# Substitutions in a minibinder against a Clostridium MarR/EmrR regulator

The target is a MarR/EmrR family transcriptional regulator from Clostridium.

Target sequence: MDNKEKEIADKLLLALNQIRKIKFHPKHVDGITHAEMMLLVCIQKSLEVEEGGVKVSQLSKRLKIASPTVTQQINSMEKNGFVERSMDLNDRRVVRVHITEKGDELLKKAEKNFWKFIEGLIEYMGNEKSEKFAELLLDLADYMNKQHNQ

Starting binder sequence: MTKKELAKLIDELFDKQISAKSSDEAKILSFQAGTKIKEADPENKELNDVFYMNYFLMNFADKKNDLKLQKQIAKIFRLLVKIKFPDIFQ

Every structure and outcome here reflects a computed view of the interface, not a laboratory measurement.

## F60H

You only have budget for variants that improve predicted binding. Does F60H qualify?

Prediction: It doesn't; modelled binding is flat. On binder helix 3, histidine rests against target W115 just as phenylalanine does, suggesting that a more polar ring serves equally well. The starting design remains the current lead.

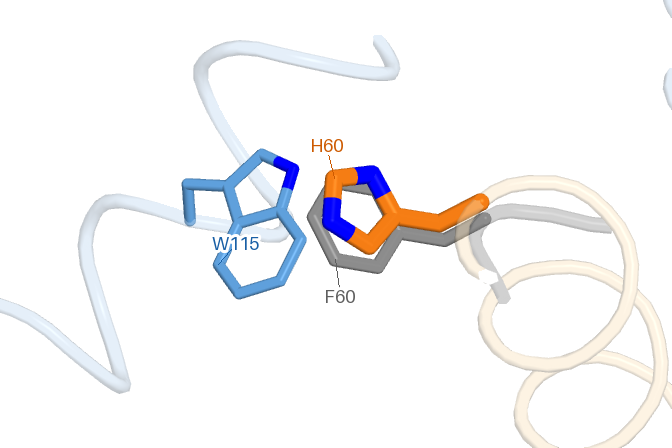
F60H beside target W115, with the old side chain gray, the new one orange and the target blue. These views use one predicted model apiece and draw its polar contacts as dashes; a bond that most other predictions lack is treated as absent in the text.

## K75V

Does K75V hurt or help predicted binding?

Prediction: It helps. On binder helix 4, lysine forms a salt bridge with target D142 and contacts N145. Valine lies against target M144 and N145, while binder Q72 picks up A141 and a hydrogen bond to D142. A compact nonpolar group may suit this spot, although some contacts elsewhere are lost. K75V is carried forward.

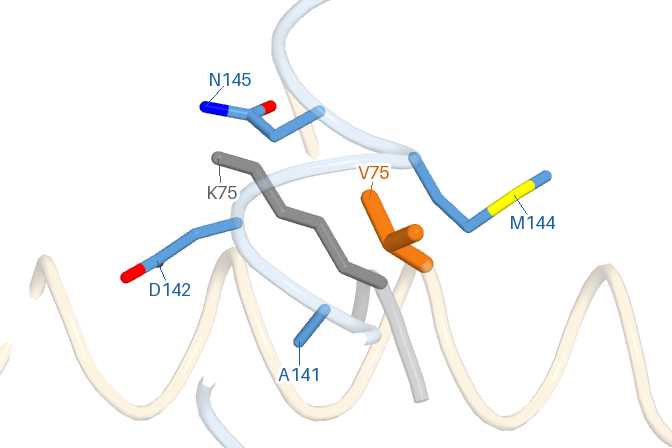
K75V with target A141, D142, M144 and N145.

## V50A

Is the V50A candidate expected to gain or lose affinity?

Prediction: Neither; computed affinity is about the same. Shortening this helix 3 side chain removes its contact with target F24, which appears dispensable. The current lead keeps valine.

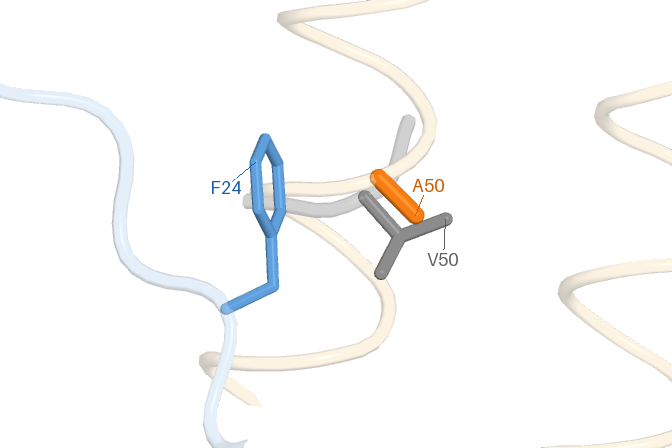
V50A beside target F24.

## D15S, Y52R and F56M

On a budget reserved for better predicted binders, do D15S, Y52R and F56M together qualify?

Prediction: They don't; expected binding falls sharply. In the current lead, D15 on helix 1 hydrogen-bonds to target H148. On helix 3, Y52 meets target H34, M37 and M38, and F56 meets A110 and F114. The candidate cannot be placed reliably on the target. Losing two rings from a largely nonpolar surface may be responsible, but no single substitution can be blamed, and none is kept.

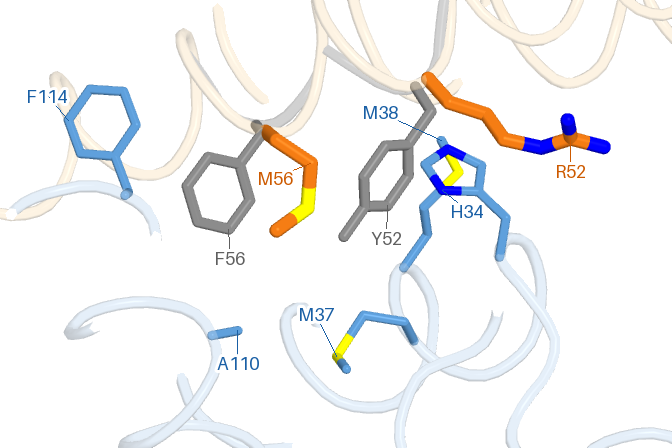
Y52R and F56M with target H34, M37, M38, A110 and F114.

## F56W

Would F56W help or hurt modelled binding?

Prediction: Neither. Phenylalanine on binder helix 3 touches target A110 and F114, whereas tryptophan reaches M37, V41, A110 and E111. The wider reach brings no clear benefit, so the current lead stands.

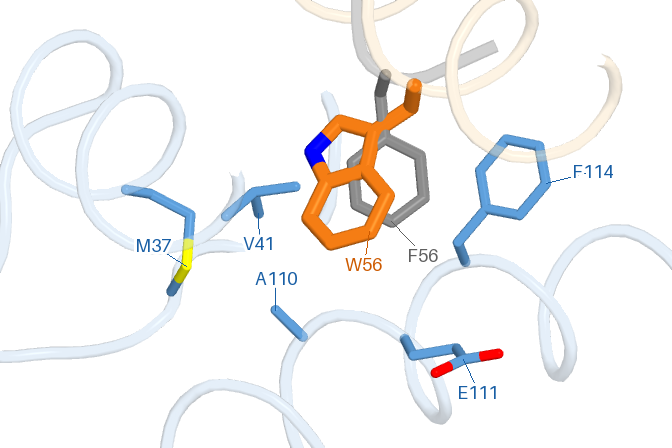
F56W among target M37, V41, A110, E111 and F114.

## Y52E

Does the Y52E candidate gain or lose predicted affinity?

Prediction: It loses a great deal. The binder's tyrosine covers target H34, M37 and M38, and with glutamate no dependable bound arrangement emerges. Burying a charge against two methionines is probably costly. Y52 stays.

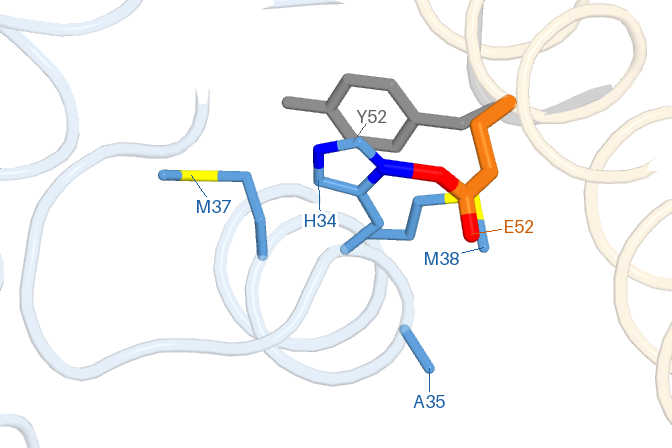
Y52E with target H34, A35, M37 and M38.

## Y52F

If only predicted improvements earn a place, does Y52F get one?

Prediction: It doesn't; modelled binding goes down. Phenylalanine retains target H34, M37 and M38 and adds P26, while binder E46 loses a hydrogen bond to the target F24 backbone. The tyrosine hydroxyl seems to matter, though its contacts do not show why. The current lead is unchanged.

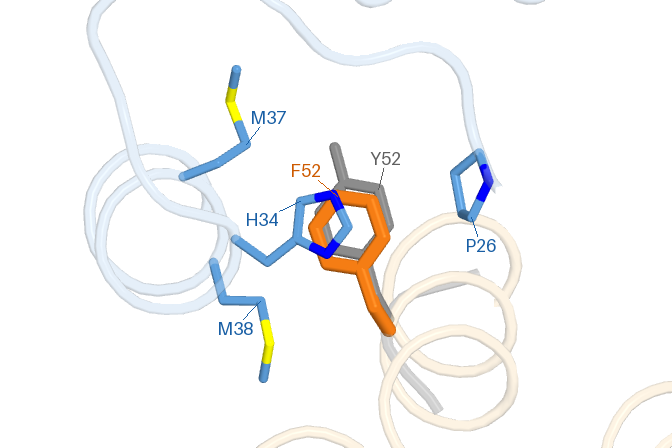
Y52F with target P26, H34, M37 and M38.

## F60I

Is F60I expected to hurt or help binding?

Prediction: Neither. Isoleucine keeps the contact with target W115 and adds F114, and binder K63 gains a salt bridge to target E111. A ring is apparently optional here, but the substitution is not adopted.

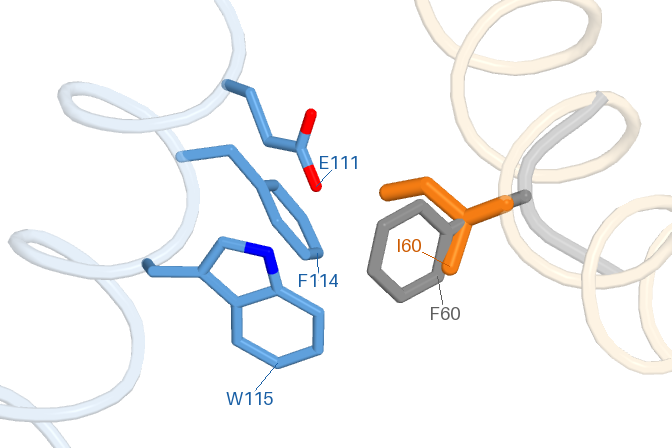
F60I near target E111, F114 and W115.

## K27Q

Does computed affinity rise or fall with K27Q?

Prediction: It rises. Lysine on binder helix 2 grazes target K45; glutamine lightly touches both K45 and R62, and binder D24 gains a salt bridge to target K45. Removing a positive charge beside two others plausibly eases repulsion. K27Q joins K75V in the current lead.

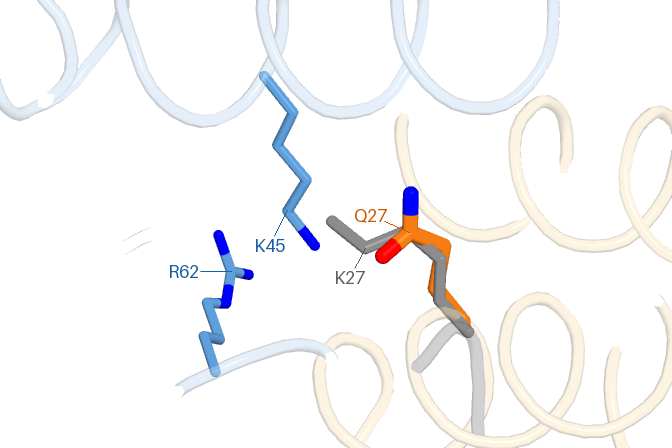
K27Q beside target K45 and R62.

## E46Y

Your budget covers only gains in predicted binding. Does E46Y make the cut?

Prediction: It doesn't; expected binding drops. Glutamate on binder helix 3 skims target loop residues I22, K23 and F24, while tyrosine skims K23 and H25. Such faint contacts do not explain the loss. E46 stays.

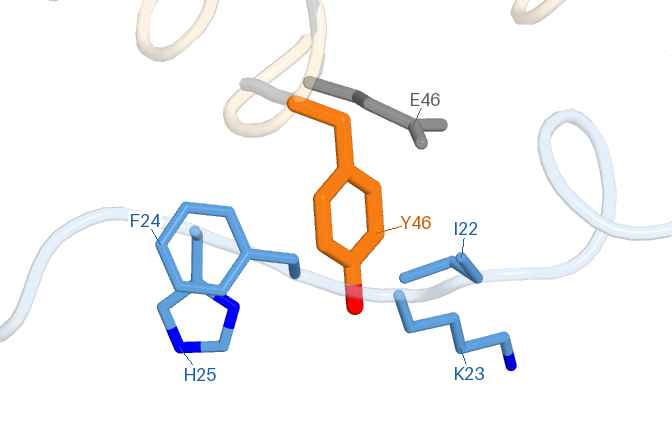
E46Y with target I22, K23, F24 and H25.

## L79A

Does L79A help or hurt computed binding?

Prediction: Neither. Leucine on binder helix 4 sits against target L140 and M144, and alanine reaches only M144. The extra bulk seems to contribute little, though the current lead retains it.

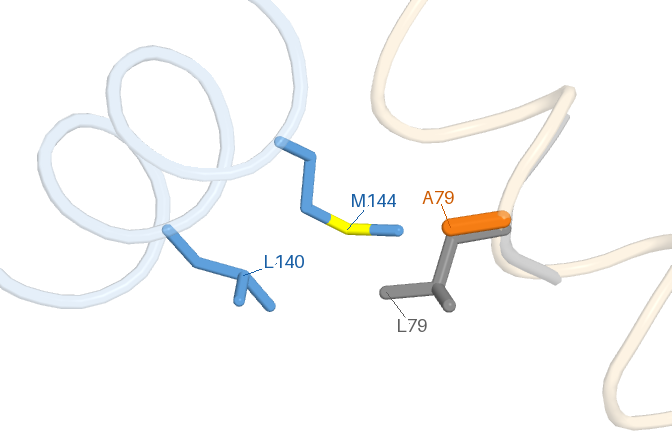
L79A with target L140 and M144.

## Q72W

Should you expect the Q72W candidate to gain or lose affinity?

Prediction: It loses modelled affinity. Glutamine on binder helix 4 contacts target L138 and A141 and hydrogen-bonds to D142. Tryptophan keeps only L138, suggesting that a slim polar side chain fits better than a bulky ring. Q72 stays.

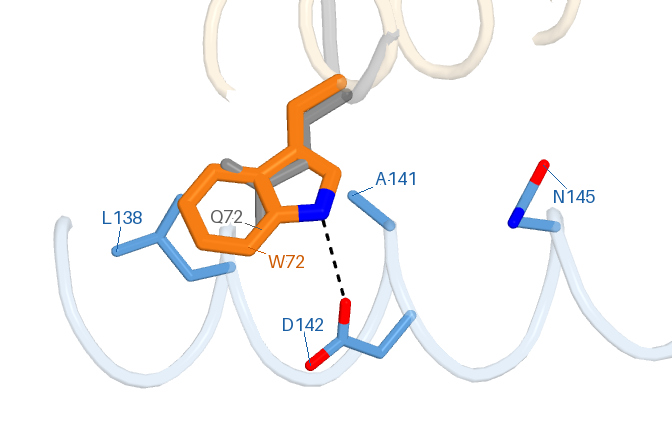
Q72W with target L138, A141, D142 and N145.

## F60Y

Is F60Y worth funding as a predicted improvement?

Prediction: It isn't; computed binding holds level. Tyrosine leans on target W115 as the binder's phenylalanine does, and its hydroxyl finds no evident partner. The current lead stands.

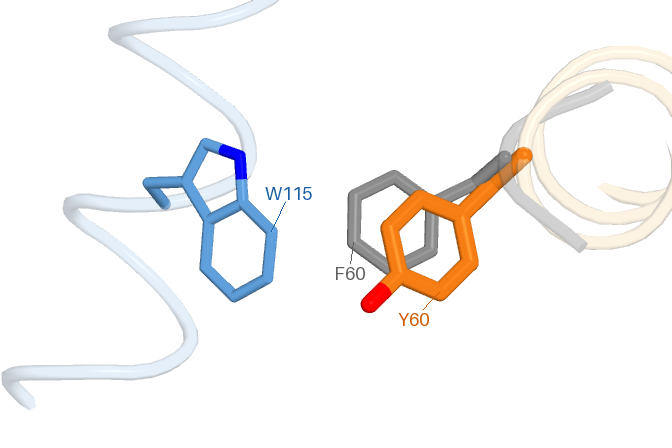
F60Y beside target W115.

## Y55F

Would Y55F hurt or help predicted binding?

Prediction: It helps. Tyrosine on binder helix 3 contacts target M38 and V41 and hydrogen-bonds to the M38 backbone. Phenylalanine gives up that bond, keeps both neighbors and adds C42. In this nonpolar patch, the bond may not repay the cost of stripping water from the hydroxyl. Y55F enters the current lead.

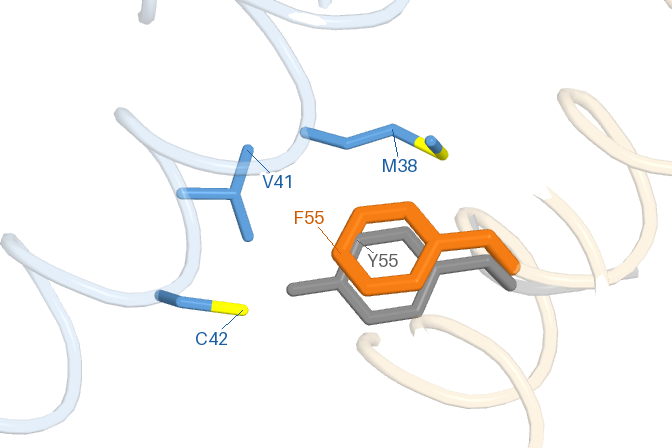
Y55F with target M38, V41 and C42.

## D15Q

Does the D15Q candidate gain or lose modelled affinity?

Prediction: Neither; it is essentially unchanged. Aspartate on binder helix 1 only brushes target H148 in the current lead. Glutamine lies against that histidine and hydrogen-bonds to it, but binder I18 loses its own contact there, perhaps cancelling the benefit. D15 stays.

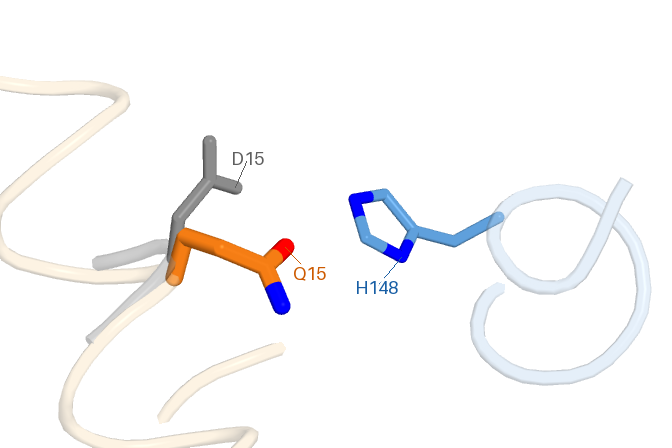
D15Q beside target H148.

## F56W, L57F and F60A

With funds only for stronger predicted binding, do F56W, L57F and F60A together qualify?

Prediction: They do; expected binding goes up. All three lie on binder helix 3. Position 56 extends from target A110 to include V41, E111 and F114. Position 57 keeps target F114 and adds I118, and alanine at 60 settles against F114 and W115, which phenylalanine only grazed. The small residue may make room for the larger rings, but this candidate cannot apportion credit. All three are carried forward.

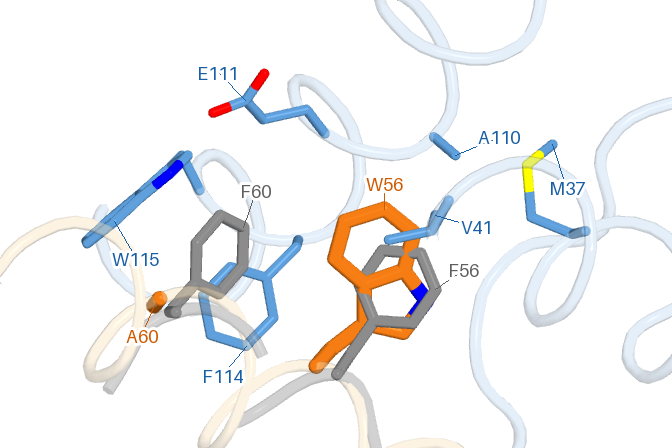
F56W and F60A with target M37, V41, A110, E111, F114 and W115.

## W56F

Does the reversal W56F hurt or help modelled binding?

Prediction: Neither. Phenylalanine keeps target A110 and F114, trading V41 and E111 for M37. Either ring seems adequate, so the preceding gain probably owes more to L57F, F60A or both. The current lead keeps W56.

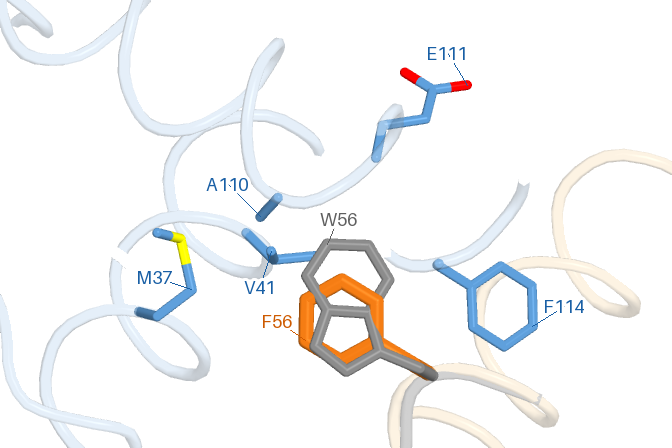
W56F among target M37, V41, A110, E111 and F114.

## Y52Q

Is affinity predicted to rise or fall with Y52Q?

Prediction: It falls. The binder's tyrosine spans target P26, H34, M37 and M38, while glutamine holds only H34, with a hydrogen bond. That bond apparently cannot replace the ring's broad nonpolar contact. Y52 stays.

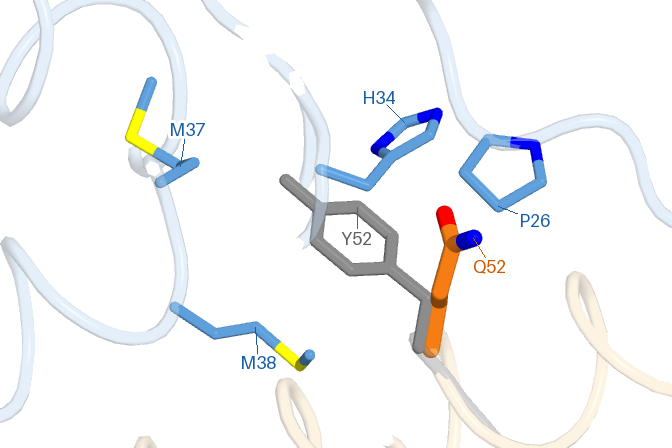
Y52Q with target P26, H34, M37 and M38.

## The resulting design

The best design overall carries K27Q, Y55F, F56W, L57F, F60A and K75V, and is predicted to bind far better than the starting design.

Final sequence: MTKKELAKLIDELFDKQISAKSSDEAQILSFQAGTKIKEADPENKELNDVFYMNFWFMNAADKKNDLKLQKQIAVIFRLLVKIKFPDIFQ

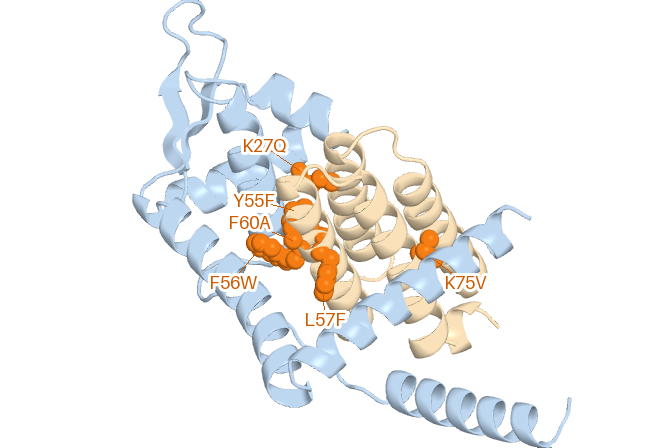
The final complex, with the target pale blue, the binder pale orange and side chains that differ from the start as orange spheres.

## What this target wants from a binder

The predictions favor an aromatic face on binder helix 3. Keep tyrosine at 52, against target P26, H34, M37 and M38. Use phenylalanine at 55, beside target V41 and C42, and phenylalanine or tryptophan at 56. Binder F57 and A60 are favored in combination near target F114, W115 and I118, although position 60 tolerates several side chains.

On the binder's flanking helices, the predictions favor neutral glutamine at 27 near target K45 and R62, glutamine at 72 to reach target D142, and valine at 75 against target M144. Binder positions 50 and 79 each tolerate alanine.

They argue against replacing binder Y52, especially with glutamate, and against tyrosine at 46 or tryptophan at 72. An added contact or hydrogen bond alone is no assurance of better predicted binding.